# An antibody Fv against copper resistance protein C

The target was copper resistance protein C from Idiomarinaceae.

Target sequence: MKNLLKVALGAAMLLSISAHAHDELISSTPGDGTLLTASPSQIKLTFSGEVRLISVELLSDSGDTQALDFTMSRTAQAVKEIPVADDLSAGTYTVEWRAMSSDSHRMSGAFSFEVK

Starting Fv, numbered sequentially along each chain: VH: QVQLVQSGAEVKKPGSSVKVSCKASGGTFSSYSIGWVRQAPGQGLEWVGSVVPIFGTANYARKFQGRVTITADKSSNIAYMELTSLRFEDTAVYYCAREPVKKVEGFVIIEGSYMDVWGQGTTVTVSS VL: QSALTQPPSASGSPGQSVTISCTGTYNNIGKYNFVSWYQQHAGKVPKLMIFEVSKRPSGVPDRFSGSKSGNTASLTVSGLQAEDEADYYCSSLDTDDDEIVFGGGTKLTVL

Computed backbone of the complex, before any changes:
């Protein structure tokens, strides 16, 4: 059952709230450094405040881009859910993201997870 | 004090590739984003792309998407720009430059959108 | 064609002030504060003179100042000196395309 396996594997990483005034990534699903036993159905990003997410890319360990159903919105949001278009094969994946914070800072970050 | 030193001049034929290096010193390489800017003879500055060495991630001007690869080797403090399928109009001086970043908690950074330290430039000439 | 529009030339006599304009759009100049200015002497590498619209790096004289109004940024060079003769480029971030863009450059001549 593909859906059952995907639901069982979403571990979120909780980041400490930063000492600065920026809206920061406070958790992701998949979480950074997690090992999944099934391909995730989506990437979920949660920020400490509303941000405009500019780009999100999902890369394999060979550097190949994996398809995400992402369209940049002009609306600032604290939570963004991005469907993964195709099942991921076993391997290590990196999510790279860029966002504009509510206080006019251009932010970027990355995190990784593994699919068994 | 950050210094950027680039590889030497290159003469290339149309259809070939060039890979320019940029060695950083005077700080941790992961404390920068490295941008690449070119200047054709008698013309202005044009951004090619940038790499964030701590993540290994690159962002390219759409004009160069598909022909450029920008990478960084944190262990040697060297960034690279490779441009393929060279054309006569790719003749230019190619500069690398430091884009300041501030590391925020975790692997989040605040990108500056300006270049405060420049390499000496690498002349790439495309001729038959 | 440059994404940011600068006059191709500007001039002034020693001791005078010159202002160089840089016109873009709401998304690359007006909305955010990402404008920077670079000085380039003939045969030399560019040097950052102004960042974040109006900030000066250490070592840049205070006779160089930056500002913006609407979608137009300005570099003002006061108390012109012979060494100010150079090409000047504005730059900013295009937040729609997520690209760094430059103006076409202004050749400043000190008469």
């Amino acid at each position: 059952m593909k859906n059952l396996l995907k639901v069982a594997l979403g571990a979120a990483m909780l980041l400490s709230i930063s000492a600065h005034a920026h809206d920061e990534l406070i958790s992701s699903t998949p979480g950074d450094g997690t090992l999944l036993t099934a391909s995730p159905s989506q990437i979920k990003l949660t920020f400490s405040g509303e941000v405009r997410l500019i780009s999100v890319e999902l890369l394999s360990d060979s550097g190949d881009t994996q398809a995400l159903d992402f369209t940049m919105s002009r609306t600032a949001q604290a939570v963004k859910e991005i469907p993964v278009a195709d099942d991921l094969s076993a391997g290590t994946y990196t999510v790279e993201w860029r966002a504009m914070s509510s206080d006019s800072h251009r932010m970027s970050g990355a995190f990784s997870f593994e699919v068994k | 004090q950050v210094q950027l030193v680039q590889s030497g001049a290159e003469v290339k034929k149309p259809g070939s590739s060039v890979k320019v290096s940029c060695k950083a010193s005077g700080g941790t390489f992961s404390s920068y984003s490295i941008g690449w800017v070119r200047q054709a003879p008698g013309q202005g500055l044009e951004w090619v792309g940038s790499v964030v060495p701590i993540f290994g991630t690159a962002n390219y001007a759409r004009k160069f998407q598909g022909r450029v690869t920008i990478t960084a080797d944190k262990s040697s403090n060297i960034a690279y720009m490779e441009l393929t399928s060279l054309r006569f109009e790719d003749t230019a001086v190619y500069y690398c430059a430091r884009e300041p970043v501030k590391k925020v908690e975790g692997f989040v950074i605040i990108e500056g959108s300006y270049m405060d330290v420049w390499g000496q430039g690498t002349t790439v000439t495309v001729s038959s | 064609q440059s994404a940011l529009t600068q006059p191709p030339s500007a001039s002034g006599s020693p001791g005078q002030s010159v202002t160089i304009s840089c016109t873009g759009t709401y998304n690359n100049i007006g909305k955010y504060n990402f404008v920077s200015w670079y000085q380039q002497h003939a045969g030399k590498v560019p040097k950052l003179m102004i960042f974040e619209v109006s900030k000066r790096p250490s070592g840049v004289p205070d006779r160089f100042s930056g500002s913006k109004s609407g979608n137009t940024a300005s570099l003002t060079v006061s108390g012109l000196q012979a060494e100010d003769e150079a090409d000047y480029y504005c730059s900013s971030l295009d937040t729609d395309d997520d690209e760094i863009v430059f103006g076409g450059g202004t050749k400043l001549t000190v008469l």

Every structure and every effect on binding here came from computation, not measurement.

## The heavy loops and the light-chain flank

The first mutant made three heavy-chain mutations: S to I at position 30, V to E at 104 and E to G at 105. S30 had no steady contact, while in CDR-H3, V104 rested against target E24 and E105 sat near that same acid. Predicted binding was about unchanged, and the starting design stayed. Heavy G105 made no lasting contact, but E104 now lay beside target E24, so one repulsion had probably replaced another.

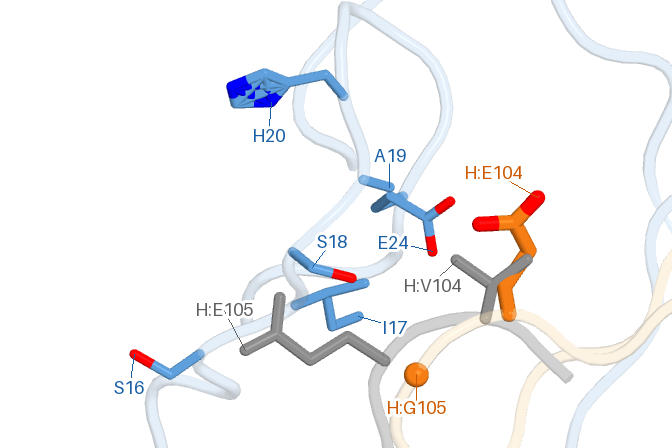
Heavy V to E at 104 and E to G at 105 near target H20 and E24, with old side chains gray, new ones orange and target residues blue. Only one of the repeated predictions is pictured each time, with dashes for its possible hydrogen bonds; the text counts only contacts that most of the models share.

Next came F to W at heavy position 55 in CDR-H2, where the phenylalanine lay across target S108, G109 and A110. By the score the two designs were comparable, and F55 remained. Tryptophan reached target E96 but left S108, apparently an even trade.

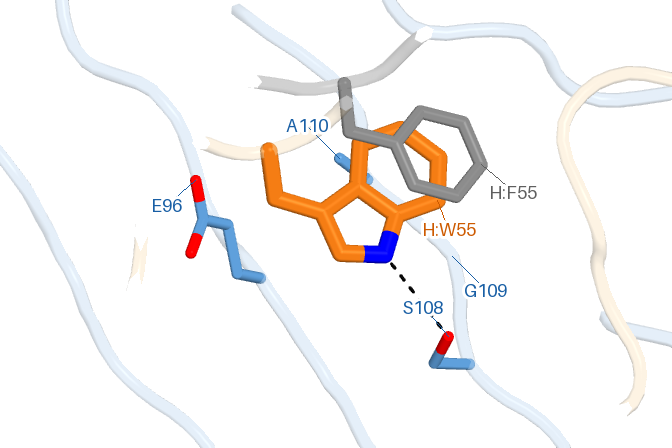
Heavy F to W at 55, with target E96, S108, G109 and A110.

On the light chain, Y to L at position 32 was paired with D to E at 98. Y32 had touched target M100 and S104; D98 had touched I54 and formed salt bridges to R98 and R106. This mutant was a poorer predicted binder. Light L32 kept only target S104, and light E98 bridged only R98. The pose shifted, and heavy I109 lost its backbone hydrogen bond to target S108, which may have outweighed the bonds gained elsewhere.

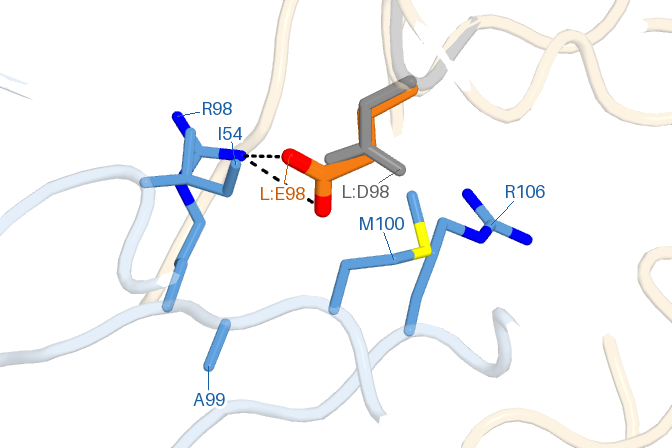
Light D to E at 98 among target I54, R98, M100 and R106, with the old binder laid onto the new pose.

## CDR-H2 and the target's strands

What about G to S at heavy position 56, where glycine had no stable contact? The mutant was predicted to bind more tightly and became the best design so far. Heavy S56 and its neighbor T57 both gained hydrogen bonds to target E96 involving backbone atoms. Serine is less flexible than glycine and may have steadied the loop against that strand.

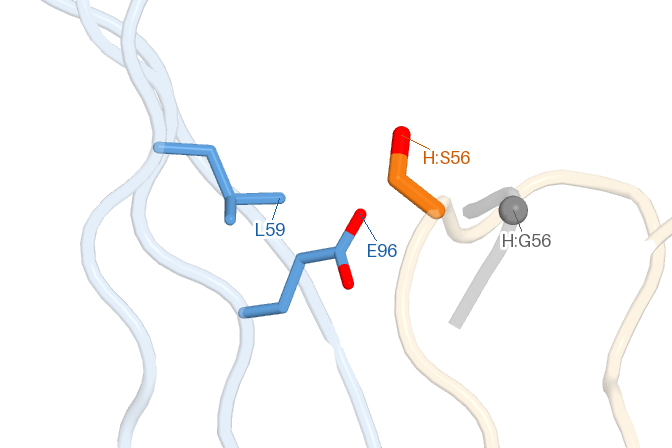
Heavy G to S at 56 near target L59 and E96, with the old binder laid onto the new pose.

On that background came F to N at heavy position 55, whose ring now covered target E96 as well as S108 through A110. Predicted binding was far weaker. The complex could not be placed with confidence, so there were no new contacts to interpret. Presumably this version of the interface depended on the ring's broad surface.

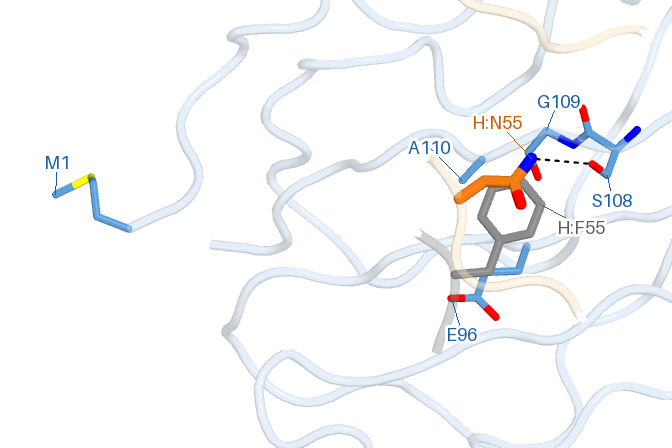
Heavy F to N at 55, with target E96, S108, G109 and A110.

The same ring was changed again, F to Y at heavy position 55, along with I to L at heavy 110, which had leaned on target H22 and H105. The pair was inferior by the score. Tyrosine held target G109 and A110 but lost E96 and S108, while leucine met R106 through packing and a backbone bond. The added hydroxyl or the altered branching could each have spoiled the fit.

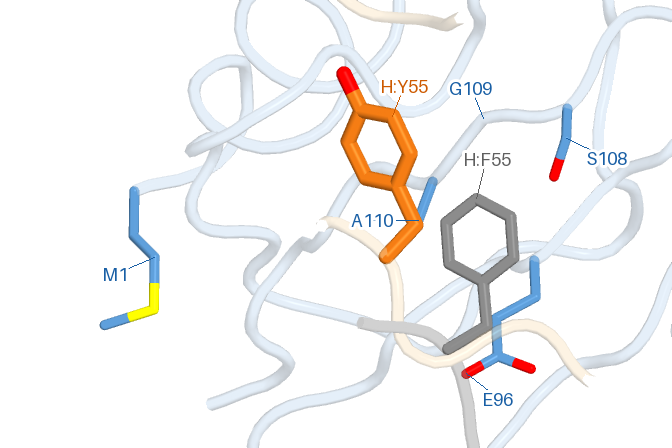
Heavy F to Y at 55, beside target E96 and S108 through A110.

## CDR-H3 and the loops around target R106

The next mutant combined F to L at heavy position 107 with D to Y at light 96 and D to L at light 98. Heavy F107 had only grazed target S108 through A110. Light D96 had a salt bridge to target R74, and light D98 had its bridges to R98 and R106. The result was a poorer predicted binder. In a shifted pose, heavy L107 met target A110, light Y96 hydrogen-bonded to R52 and R74, and light L98 lay against I54 and M100. These contacts probably did not repay the loss of the acids facing an arginine-rich surface.

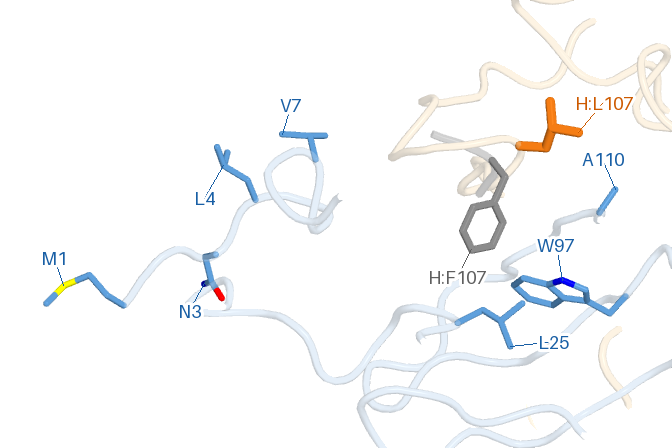
Heavy F to L at 107, with target L25, W97 and A110.

Then came E to R at heavy position 105, S to N at heavy 113 and Y to V at light 32. The glutamate had brushed target E24, the serine had hydrogen-bonded to R106, and the tyrosine had covered M100 and S104. This combination was superior by the score and was carried forward. Heavy R105 had no settled partner, heavy N113 kept the bond to target R106, and light V32 scarcely reached S104. The pose moved, bringing light F34 onto target S104 and H105. Removing a negative charge near target E24 may have helped, though no mutant tested that alone.

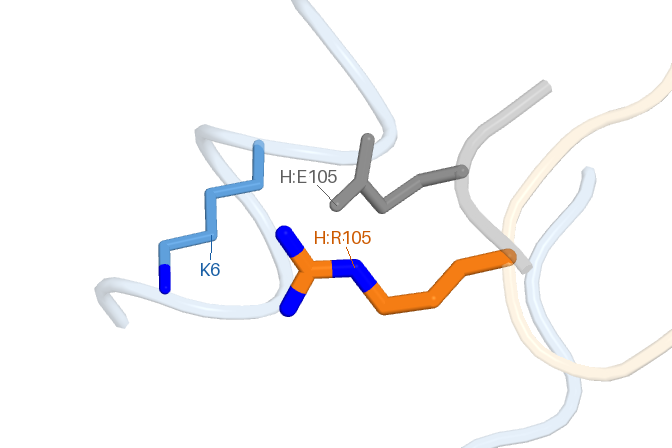
Heavy E to R at 105 with target K6, the old binder laid onto the new pose.

Four mutations followed together: F to N at heavy position 55, V to G at heavy 104, E to Q at heavy 111 and D to E at light 98. Heavy F55 still covered its patch, and V104 had no steady contact. Heavy E111 held target R106 by both backbone and charge, and light D98 bridged R98 and R106.

The mutant was predicted to bind more tightly, and all four mutations were kept. Heavy N55 and T57 now hydrogen-bonded to target S108, while CDR-H2 gave up its backbone bonds to E96. Heavy G104 skimmed target D23, heavy Q111 retained the backbone bond to R106, and light E98 bridged R52 while resting on I54 and M100. Asparagine at 55 had fared very badly before, so its value seemed to depend on the surrounding residues and pose.

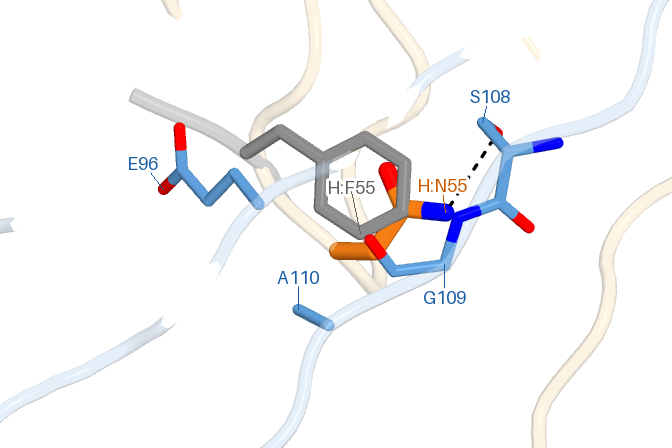
Heavy F to N at 55, alongside target E96, S108, G109 and A110.

## Along the strand bearing target S108

Another mutant carried A to N at heavy position 58, G to P at heavy 106 and I to L at light 100. The alanine had a backbone bond to target R98, the glycine just reached L25, and the isoleucine lay against R106. Predicted binding hardly moved, and the mutations were dropped. Heavy N58 kept the bond, heavy P106 settled onto target L25, and light L100 drew back from R106. Gains and losses may have cancelled.

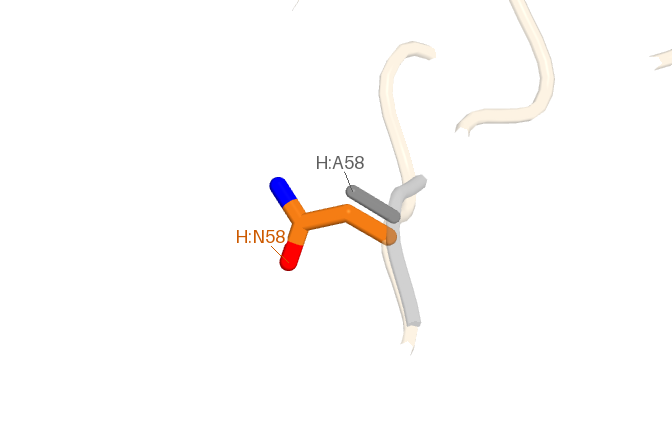
Heavy A to N at 58, with no target residue close enough to draw.

The next set was S to T at heavy position 56, I to T at heavy 109, F to D at light 34 and I to S at light 100. Heavy S56 had been in faint contact with target E96, and heavy I109 paired backbones with S108. Light F34 covered target S104 and H105, and light I100 touched R106. Together they gave weaker predicted binding. Both threonines preserved the old contacts and light S100 hydrogen-bonded to target R106, but light D34 hardly reached H105. Lost aromatic packing was a plausible cause, as was CDR-H2 loosening from target R98 and S108.

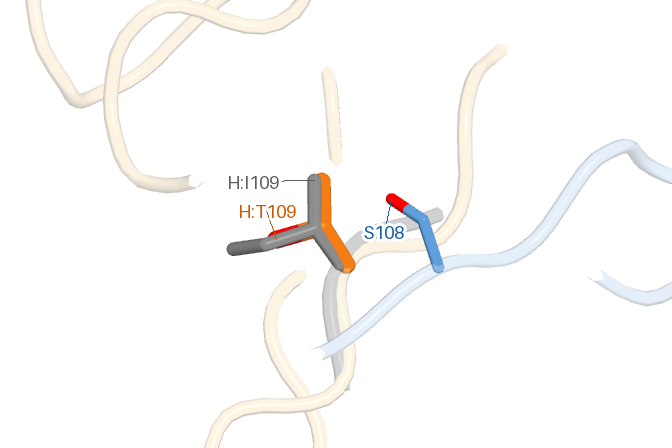
Heavy I to T at 109, next to target S108.

T to K at heavy position 57 was then tried with I to S at heavy 109. T57 had nestled among target E96, R98 and S108, hydrogen-bonding to the last, and I109 had its backbone pairing. By the score this mutant was far inferior. Heavy S109 kept that pairing, and heavy K57 found a salt bridge to target E57 but lost S108. Neighboring CDR-H2 contacts went too, suggesting that the long lysine disrupted the loop, although the serine may have contributed.

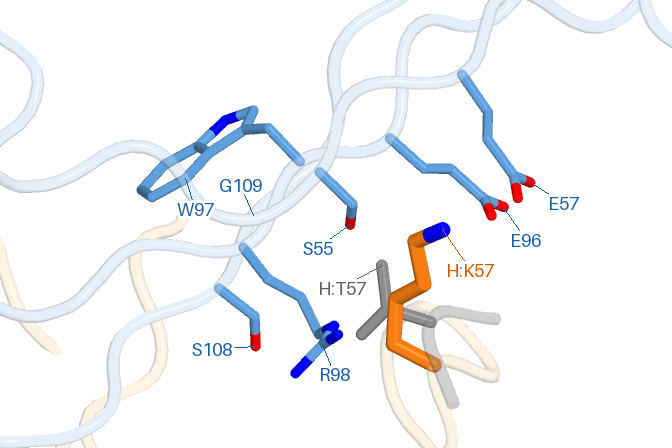
Heavy T to K at 57, with target E57, E96, R98 and S108.

## The stretch from target D103 to A110

G to S at heavy position 112 arrived with V to K at light 32. The glycine had no regular partner, and the valine only grazed target S104. This was a better predicted binder and became the best design so far. Heavy S112 still made no steady contact, but light K32 lay against target D103 and S104, and heavy N59 gained a hydrogen bond to R106. Lysine's reach and positive charge may have suited the acidic D103, though no salt bridge appeared.

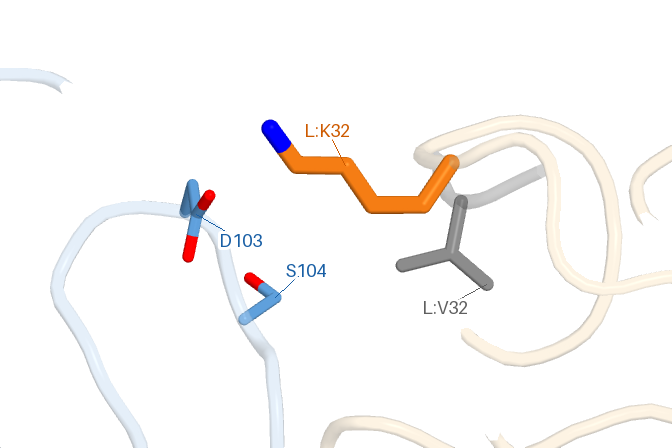
Light V to K at 32, beside target D103 and S104.

A single mutation followed, Q to K at heavy position 111, where glutamine lay along target R106 and bonded to its backbone. The mutant was predicted to bind more weakly. The backbone bond survived, but lysine put a positive charge beside target R106, and heavy E99 lost its salt bridge to that arginine. Repulsion was the likely explanation.

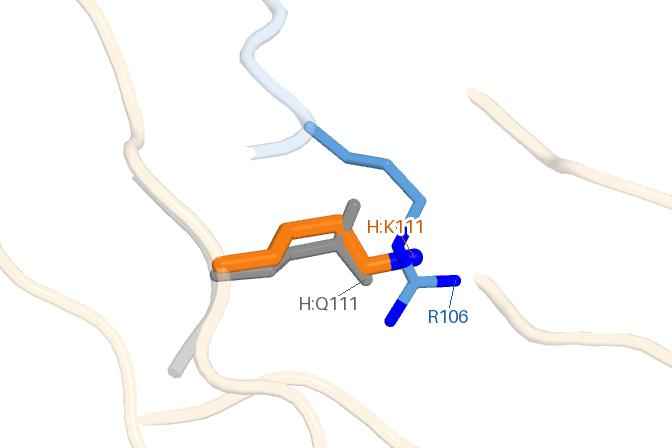
Heavy Q to K at 111, next to target R106.

Two reversions, N to F at heavy position 55 and Q to E at heavy 111, were joined by T to I at light 95. The asparagine had engaged target S108 and G109, the glutamine R106, and the threonine R52 and S104. The trio proved inferior by the score. Heavy F55 recovered its patch, heavy E111 bridged target R98 and R106, and light I95 added M100. However, CDR-H2 swapped its hydrogen bonds to target S108 and R106 for bonds to E96, perhaps a poor exchange; the contacts did not settle the matter.

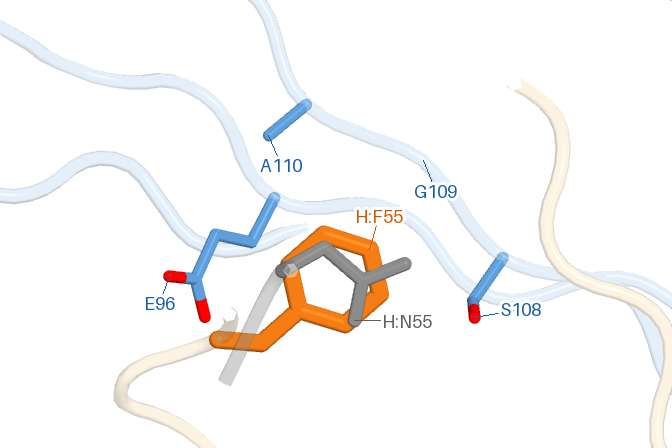
Heavy N to F at 55, with target E96 and S108 through A110.

F to L at heavy position 107 was then tested alone. The ring had only skimmed target D32, S108 and G109. Predicted binding stayed about level, and F107 was retained. Leucine brushed the same residues plus target A110, suggesting that this position contributed little.

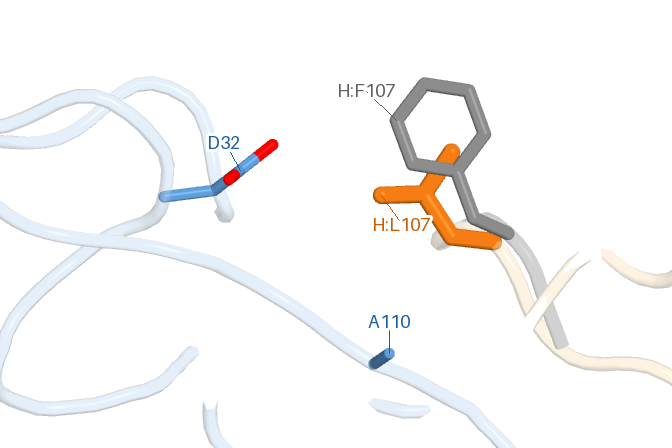
Heavy F to L at 107, near target D32 and A110.

V to N at heavy position 52 came with Q to W at heavy 111 and F to S at light 34. The valine had lightly touched target S108, the glutamine had held R106, and the phenylalanine had covered S104 and H105. This mutant was a far poorer predicted binder. Heavy W111 kept target R106 and added a hydrogen bond to S108, but heavy N52 had no stable contact and light S34 scarcely met H105. Heavy N55 also lost its bond to target S108. Crowding by tryptophan or loss of the light-chain ring could have been responsible.

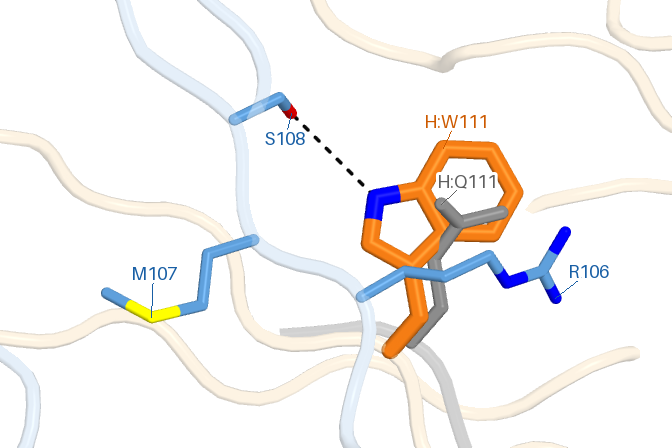
Heavy Q to W at 111, with target R106, M107 and S108.

## The whole interface

The best design overall was the one that added heavy S112 and light K32. It also carried heavy N55, S56, G104, R105, Q111 and N113, plus light E98. It was predicted to bind far more tightly than the start, with a confidently modelled interface.

Final sequence: VH: QVQLVQSGAEVKKPGSSVKVSCKASGGTFSSYSIGWVRQAPGQGLEWVGSVVPINSTANYARKFQGRVTITADKSSNIAYMELTSLRFEDTAVYYCAREPVKKGRGFVIIQSNYMDVWGQGTTVTVSS VL: QSALTQPPSASGSPGQSVTISCTGTYNNIGKKNFVSWYQQHAGKVPKLMIFEVSKRPSGVPDRFSGSKSGNTASLTVSGLQAEDEADYYCSSLDTDDEEIVFGGGTKLTVL

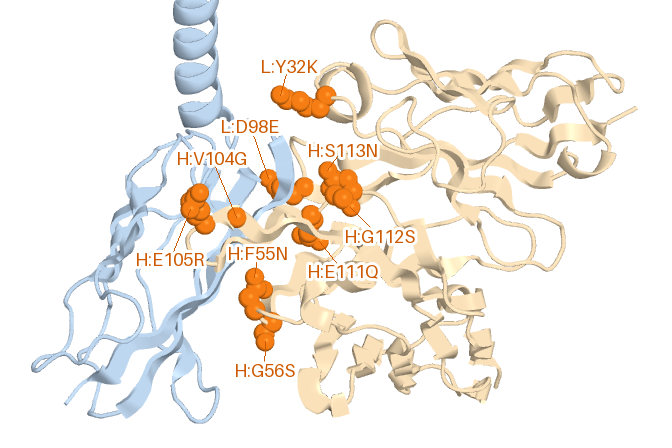
The final complex, with the target pale blue, the binder pale orange and side chains that differ from the start as orange spheres.

So what did this target want? The predictions favored a CDR-H3 that paired its backbone with target R106 and S108 through heavy 111 and 109. Around R106 they favored an acid at heavy 99, neutral polar side chains at heavy 59, 111 and 113, and aliphatic ones at light 93 and 100. Heavy V108 supplied hydrophobic contact with target L25, W97 and M107, while compact polar residues at heavy 55 and 57 bonded to S108.

Toward the edges, the favored design matched charges: light D96 and E98 faced target R74 and R52, heavy R105 faced E24, and light K32 lay by D103. It also kept an aromatic ring at light 34 over target S104 and H105.

The predictions disfavored a positive charge at heavy 111. Less certainly, because the mutations came in groups, they disfavored lysine at heavy 57, small polar residues at light 34 and removal of the acids at light 96 and 98. Asparagine at heavy 55 was favored only in company with other changes, so a mutation rejected in one background could still be worth trying in another.